# Fitting a minibinder to a LuxR-type helix-turn-helix domain

How can a helix grip a surface that mixes charges, hydroxyl groups and aromatic rings? Polar groups give up water on binding and need replacement partners, while rings need something to rest against. Our target, an HTH luxR-type domain-containing protein from Flavobacteriales, poses this problem to a 75-residue minibinder.

Target sequence: MGLIKDKENVIKQKNLERDKLKQKLNVAFDEVISLAKENDASFLIRFQEVYPKVCEKLLEVNPKLVNTELSLCAMIWLNFSSKNIAQYTHVQPKTVQTKKYRLRKKLDLPEGTNLYVWIKNL

Starting binder: SRRASLLLQLELAQDHYDSLMFVYGPMLKQTAKDLAKTGDKEEAARKAKETYAKMAQTTKDHKATAKSIRDKLAQ

The two are predicted to dock like this:
Amino acid sequence: MGLIKDKENVIKQKNLERDKLKQKLNVAFDEVISLAKENDASFLIRFQEVYPKVCEKLLEVNPKLVNTELSLCAMIWLNFSSKNIAQYTHVQPKTVQTKKYRLRKKLDLPEGTNLYVWIKNL
Amino acid sequence: SRRASLLLQLELAQDHYDSLMFVYGPMLKQTAKDLAKTGDKEEAARKAKETYAKMAQTTKDHKATAKSIRDKLAQ
Repeated sequence: MGLIKDKENVIKQKNLERDKLKQKLNVAFDEVISLAKENDASFLIRFQEVYPKVCEKLLEVNPKLVNTELSLCAMIWLNFSSKNIAQYTHVQPKTVQTKKYRLRKKLDLPEGTNLYVWIKNL
Repeated sequence: SRRASLLLQLELAQDHYDSLMFVYGPMLKQTAKDLAKTGDKEEAARKAKETYAKMAQTTKDHKATAKSIRDKLAQ
């Protein structure tokens, strides 16, 4: 087995490990999306297991954020629109807009801040 | 896909615009409440003018953002 063959084997093994990691993340992402769409009570817990830093950083900004507010942030981080969130959580779109308004105030954000951009950049 | 990503960006841009416009109603209502309490007509006019300017700028920014995304979709 020559040096070129050894390098080829190392690259192949690294690619296989990278592909396995990508598949695990894809499965976990799909599970989190499904829990959100089902309005499942385990959504926030599972989201925190897969993406632990998002809620950690949110609680650094405001440690008084409660689970319903963190769930809203999680859905925003997942790029669900107000219409989607209203549909999945069985409220009117206006209710989601009120919750977003209160969330902006609780996070002490300027009124023009794009909440989706801000949360994605945590 | 690139197209799906751009369509999502457009939907979220519309959602952001709707969220900001939802805020300006309560701001105008608060200005009216402050006027009723203080009688300061000049301050109330200044605040309302400021809120309407924010609404106009928000609409202008949204139109520019939406145009940019639509131009990319046409490529």

Nothing here is measured at the bench; all structures and effects on binding come from a model.

The binder's first helix makes most of the starting contacts, reaching target Ser81, Lys100, Tyr101 and Glu111, among others. Every residue numbered above 75 belongs to the target, and the others named here belong to the binder. Each mutant is built from, and compared with, the best design so far: the incumbent.

## Mutant 1

What happens if we change leucine 12 to phenylalanine, aspartate 15 to alanine and methionine 27 to isoleucine?

Prediction: The mutant is predicted to bind far more weakly, with no reliable placement on the target. In the incumbent, Asp15 hydrogen-bonds to target Ser82 and forms a salt bridge with Lys100, Leu12 rests against Asn79, Ser81 and Tyr116, and Met27 touches Glu111. Alanine cannot supply aspartate's bonds, though any of the three substitutions may contribute.

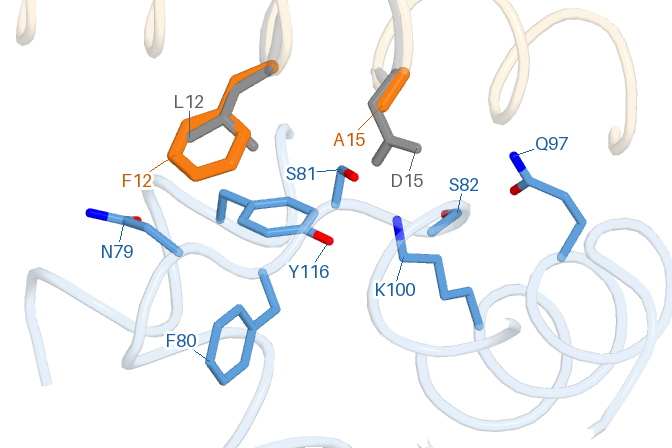
Aspartate 15 to alanine and leucine 12 to phenylalanine are overlaid on the incumbent's pose, with old side chains gray, new ones orange and target residues, including Ser82, Lys100 and Tyr116, blue. Each close-up shows one of several predicted models, with close polar atoms joined by dashes; the text follows the consensus of the predictions, so the two can differ.

## Mutant 2

How about aspartate 15 to tyrosine with phenylalanine 22 to histidine?

Prediction: This pair is expected to reduce affinity sharply. No dependable complex emerges. Tyrosine removes the charge facing target Lys100, and the more polar histidine may poorly replace Phe22 against Lys94, Gln97 and Thr98.

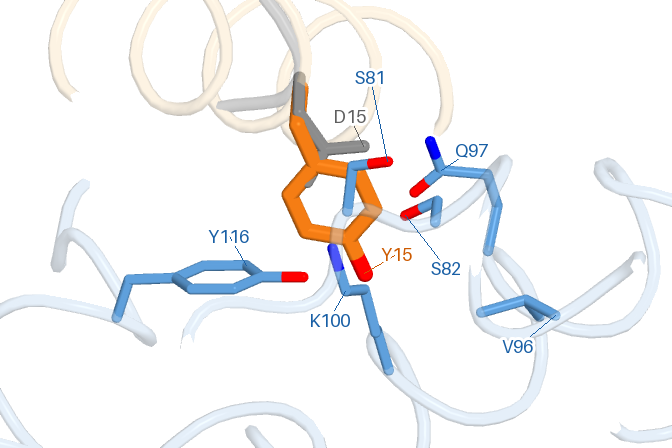
Aspartate 15 to tyrosine is overlaid on the incumbent's pose near target Ser82 and Lys100.

## Mutant 3

What follows from serine 5 to glutamate, serine 19 to aspartate and lysine 54 to tyrosine?

Prediction: These substitutions are predicted to boost binding, and all are carried forward. Ser19 hydrogen-bonds to target Gln97; Asp19 keeps that bond, adds one to Ser82 and forms a salt bridge with Lys100. This second carboxylate beside the lysine plausibly drives the gain, since Glu5 makes no lasting contact and Tyr54 touches Glu111 without the former salt bridge. Binder Glu11 and Leu12 lose contact with Ser81.

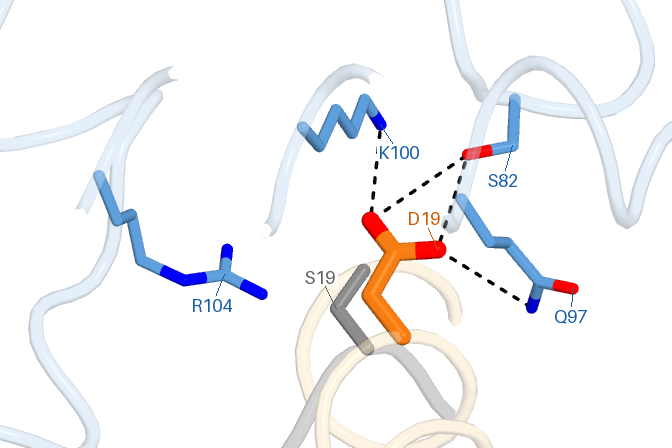
Serine 19 to aspartate appears with target Ser82, Gln97 and Lys100.

## Mutant 4

Where do proline 26 to glutamine and methionine 27 to asparagine take us?

Prediction: The mutant is predicted to bind more tightly and becomes the incumbent. Gln26 lies against target Tyr101, where proline had no stable contact, and position 27 trades its current packing on Tyr101 for a hydrogen bond to Glu111. Removing proline may also steady the helix. Binder Glu11 and Leu12 regain Ser81, while Asp19 loses its Gln97 bond and Leu8 leaves Asn79.

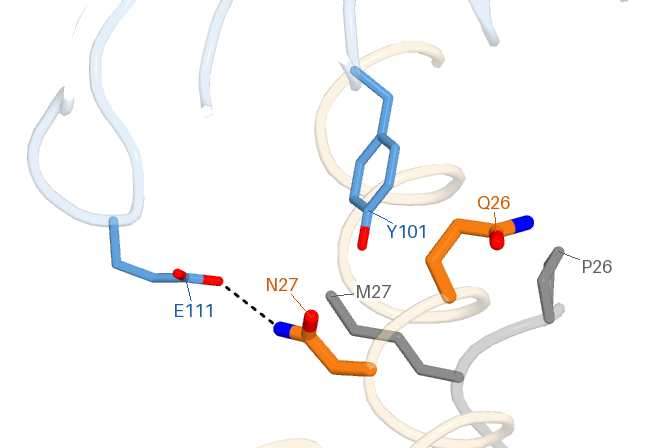
Proline 26 to glutamine and methionine 27 to asparagine appear with target Tyr101 and Glu111.

## Mutant 5

What if we change glutamate 11 to lysine and asparagine 27 to methionine?

Prediction: The pair is expected to reduce affinity greatly, and the model cannot settle on a pose. Both substitutions replace hydrogen-bonding residues, Glu11 paired with target Ser81 and Asn27 with Glu111, so their effects cannot be separated.

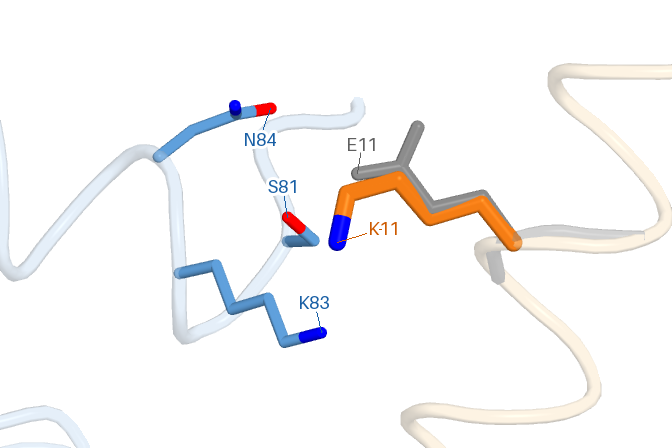
Glutamate 11 to lysine is overlaid on the incumbent's pose near target Ser81, Lys83 and Asn84.

## Mutant 6

How do histidine 16 to tyrosine and aspartate 19 to glutamine fare?

Prediction: They are predicted to diminish binding severely, leaving the binder's placement uncertain. Neutral glutamine cannot keep the salt bridge to target Lys100, and tyrosine may be too large for histidine's place against Asn114.

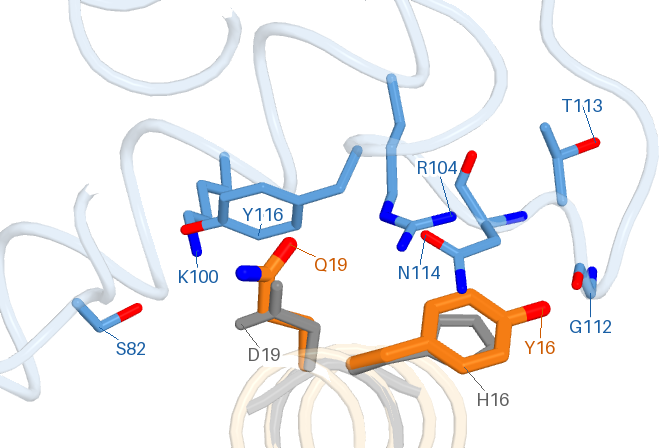
Histidine 16 to tyrosine and aspartate 19 to glutamine are overlaid on the incumbent's pose near target Lys100 and Asn114.

## Mutant 7

What do you expect from glutamate 11 to threonine and asparagine 27 to leucine?

Prediction: Much weaker binding is predicted. Thr11 only grazes target Ser81, and Leu27 touches Glu111 but cannot hydrogen-bond through its side chain. The binder shifts, and its Tyr24 and Tyr54 leave Glu111, suggesting that the lost bonds help position the helix.

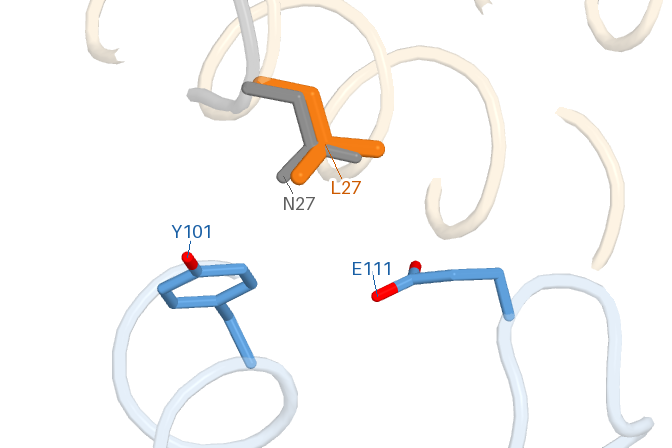
Asparagine 27 to leucine appears with target Tyr101 and Glu111.

## Mutant 8

And leucine 20 to tryptophan with tyrosine 54 to glycine?

Prediction: This mutant is predicted to bind much more weakly. Trp20 keeps leucine's contact with target Gly112 and reaches Glu111, but binder positions 24 and 54 both lose Glu111. The large ring may crowd its neighbours, or glycine may loosen the second helix.

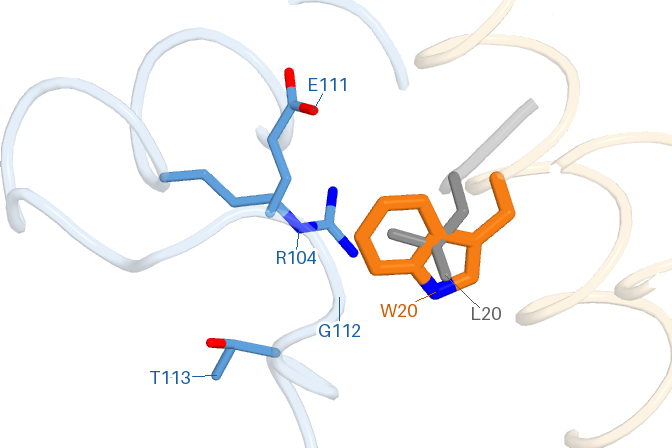
Leucine 20 to tryptophan appears with target Glu111 and Gly112.

## Mutant 9

What comes of glutamate 11 to aspartate, aspartate 19 to tyrosine and tyrosine 24 to tryptophan?

Prediction: Together they are expected to reduce affinity steeply. Tyr19 lies against target Lys100, Tyr101 and Arg104 but forfeits the salt bridge, the shorter Asp11 scarcely reaches Ser81, and the binder moves. Trp24 still touches Glu111. Added packing apparently fails to repay the lost polar bonds.

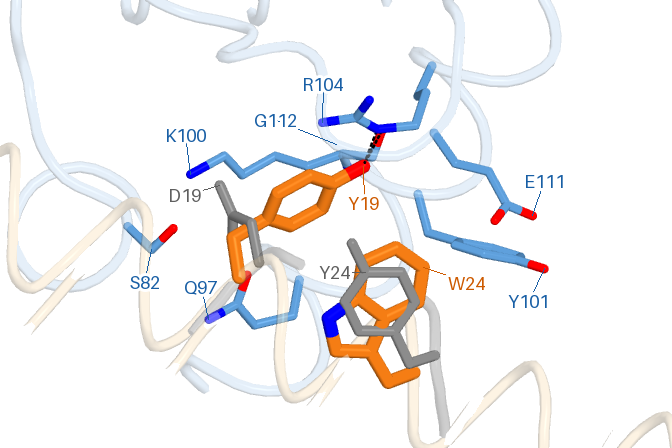
Aspartate 19 to tyrosine and tyrosine 24 to tryptophan appear with target Lys100, Tyr101, Arg104 and Glu111.

## Mutant 10

What about aspartate 15 to glutamine, tyrosine 24 to serine and glutamine 26 to tryptophan?

Prediction: Binding is predicted to weaken greatly, with no trustworthy pose. Glutamine can hydrogen-bond but lacks the charge that Asp15 offers target Lys100. The other substitutions may disturb packing against Glu111 and Tyr101.

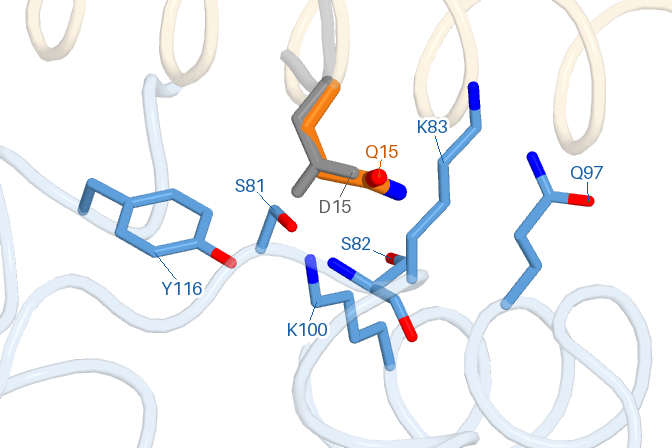
Aspartate 15 to glutamine is overlaid on the incumbent's pose near target Ser82, Lys100 and Tyr116.

## Mutant 11

How does the binder respond to glutamine 26 to glutamate, alanine 36 to lysine and tyrosine 54 to lysine?

Prediction: The combination is expected to enhance affinity and becomes the incumbent. Lys54 replaces tyrosine's packing with a salt bridge to target Glu111, a plausible source of the gain. Glu26 stays against Tyr101, Lys36 has no lasting target partner, and binder Leu8 regains Asn79.

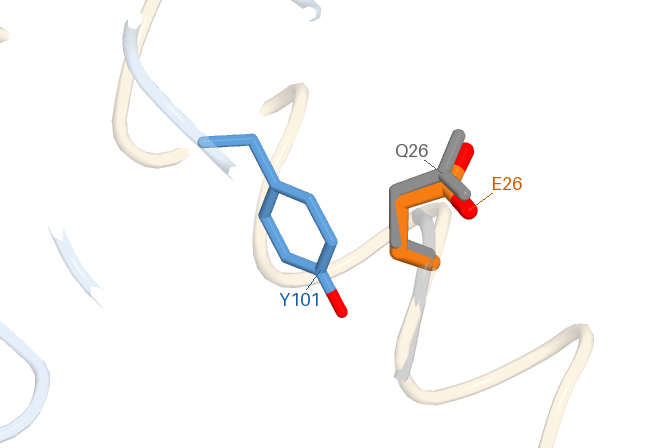
Glutamine 26 to glutamate appears with target Tyr101.

## Mutant 12

What happens with leucine 12 to glutamine, aspartate 15 to glycine and lysine 54 to histidine?

Prediction: The mutant is predicted to bind more weakly. Gly15 abandons aspartate's whole network, Gln12 merely brushes target Asn79, and binder Glu11 loses Ser81. His54 holds Glu111 by a hydrogen bond in place of the salt bridge. New contacts, including binder Val23 against Arg104, apparently do not compensate.

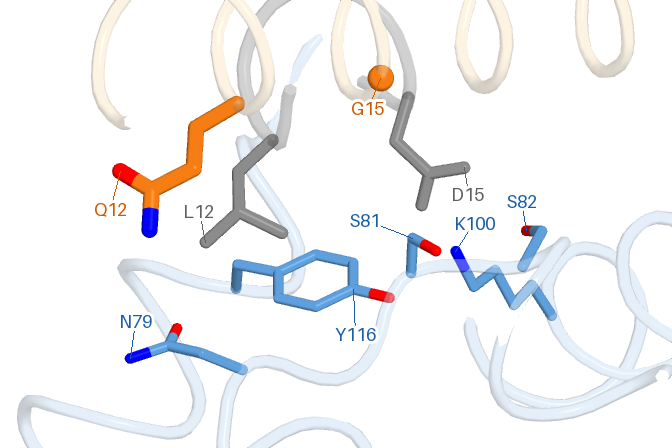
Aspartate 15 to glycine and leucine 12 to glutamine appear with target Asn79, Ser82 and Lys100.

## Mutant 13

Where do glutamate 11 to serine, aspartate 15 to threonine and glutamate 26 to arginine lead?

Prediction: They are predicted to diminish binding. Ser11 loses target Ser81, while Thr15 touches Ser81 and Tyr116 without aspartate's polar bonds. Arg26 retains Tyr101, but binder Lys29 now sits near target Lys94, a possible repulsion.

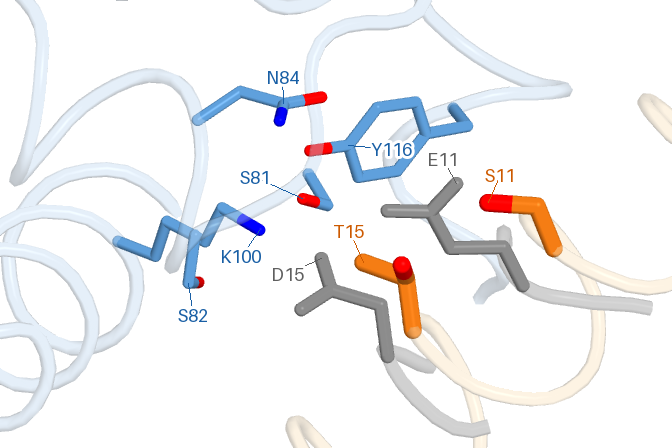
Aspartate 15 to threonine and glutamate 11 to serine appear with target Ser81, Ser82 and Lys100.

## Mutant 14

What of glutamate 11 to aspartate, aspartate 15 to leucine and asparagine 27 to glycine?

Prediction: Affinity is expected to fall. Leu15 rests against target Ser81 and Tyr116 but cannot bond to Ser82 or Lys100, and Asp11 and Gly27 lose their partners. Aspartate again falls short at position 11, suggesting that reach matters there.

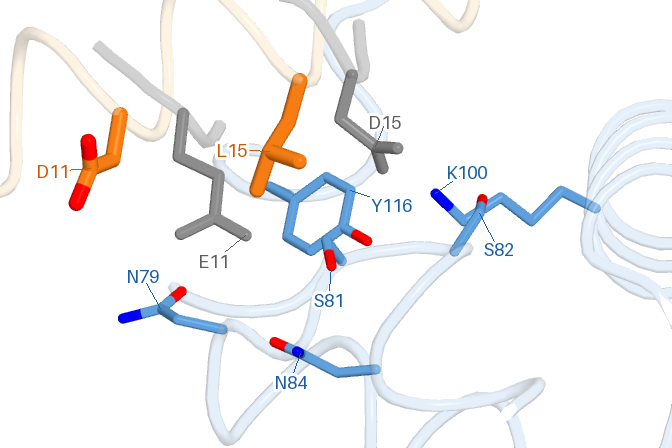
Aspartate 15 to leucine and glutamate 11 to aspartate appear with target Ser81, Lys100 and Tyr116.

## Mutant 15

What if glutamate 11 to lysine accompanies asparagine 27 to leucine?

Prediction: The pair is predicted to diminish binding sharply. The hydrogen bonds to target Ser81 and Glu111 disappear, and Lys11 only skims Asn79. Binder Asp15 also loses a bond to Ser82, so the disturbance seems to spread.

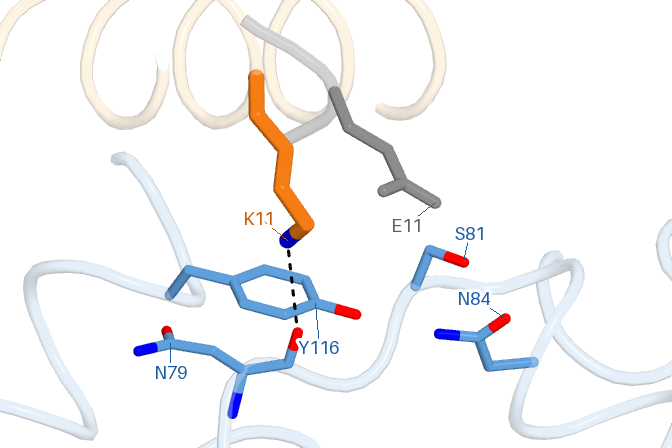
Glutamate 11 to lysine appears with target Asn79 and Ser81.

## Mutant 16

How do glutamate 11 to lysine, leucine 12 to asparagine and glutamate 26 to leucine fare?

Prediction: This mutant is predicted to bind far more weakly. Lys11 hydrogen-bonds to target Asn84, Asn12 to Asn79, and binder His16 and Asp19 gain bonds too. Yet positions 11 and 12 leave Ser81, Asp15 loosens its hold on Ser82, and Phe22 and Leu26 lose Tyr101. Extra hydrogen bonds need not help, perhaps because each displaces one to water.

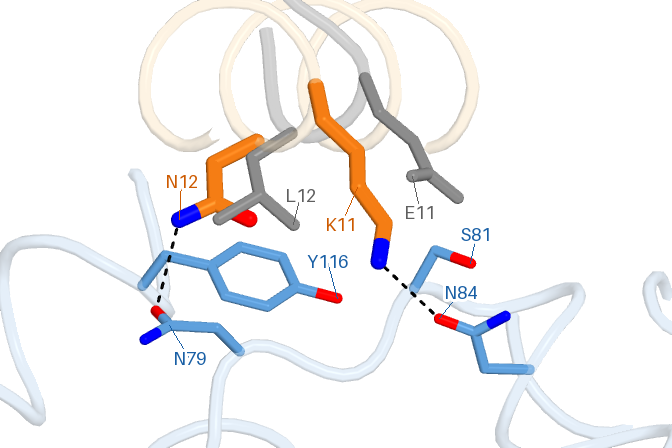
Leucine 12 to asparagine and glutamate 11 to lysine appear with target Asn79, Ser81 and Asn84.

## Mutant 17

What do you expect from leucine 8 to phenylalanine and leucine 12 to glutamine?

Prediction: They are expected to reduce affinity greatly. Phe8 keeps leucine's contact with target Asn79, while Gln12 exchanges packing against Asn79, Ser81 and Tyr116 for a hydrogen bond to Asn79. Position 12 probably suits a nonpolar group, although Phe8 may share the blame.

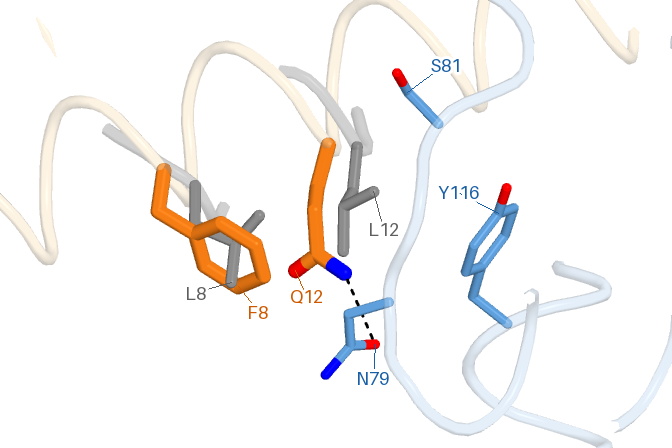
Leucine 12 to glutamine and leucine 8 to phenylalanine appear with target Asn79, Ser81 and Tyr116.

## Mutant 18

What follows from aspartate 18 to asparagine, phenylalanine 22 to lysine and tyrosine 24 to lysine?

Prediction: Far weaker binding is predicted, without a credible pose. In the incumbent, Asp18 makes a backbone hydrogen bond with target Gln97, Phe22 spans Lys94, Gln97, Thr98 and Tyr101, and Tyr24 meets Glu111. Losing both rings and placing positive charge near Lys94 could each hurt.

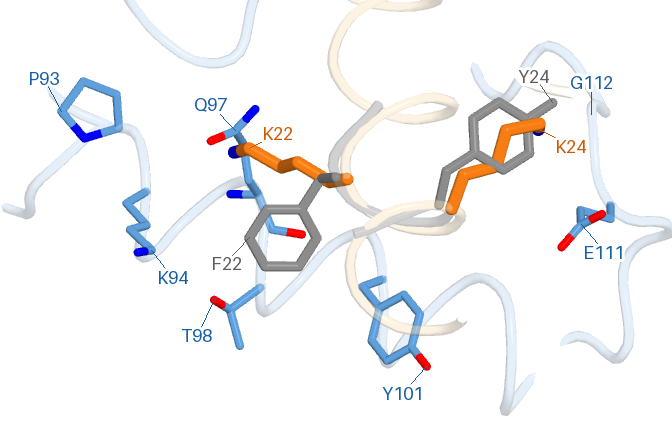
Phenylalanine 22 to lysine and tyrosine 24 to lysine are overlaid on the incumbent's pose near target Lys94, Tyr101 and Glu111.

## What does this target want?

Mutant 11 is the best design overall, with a confidently modelled interface, and is predicted to bind far more tightly than the start. It carries Glu5, Asp19, Glu26, Asn27 and Lys36, with Lys54 restored.

Final binder: SRRAELLLQLELAQDHYDDLMFVYGENLKQTAKDLKKTGDKEEAARKAKETYAKMAQTTKDHKATAKSIRDKLAQ

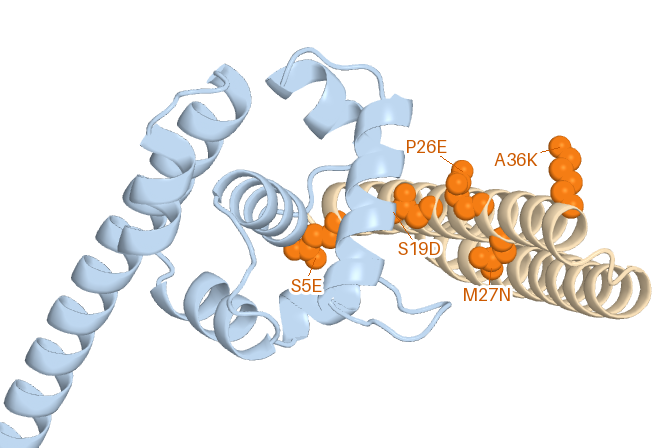
The final complex shows the target in pale blue and the binder in pale orange, with side chains that differ from the start as orange spheres.

Because substitutions always come in groups, each positional preference is an inference. The predictions favor aspartates at binder positions 15 and 19, both paired with target Lys100, with Asp15 also bonding to Ser82 and Tyr116. Nearby they favor glutamate at 11, long enough to reach Ser81, and leucine at 12 against Asn79 and Tyr116.

Farther along, they favor phenylalanine at 22 across the target helix and glutamate or glutamine at 26 against Tyr101. Around target Glu111, they favor a hydrogen-bond donor such as asparagine at 27, tyrosine at 24 and lysine at 54.

They disfavor combinations that remove either aspartate, shorten Glu11 or reverse its charge, put polar groups at 12 or 22, or trade well-placed polar bonds for hydrophobic bulk.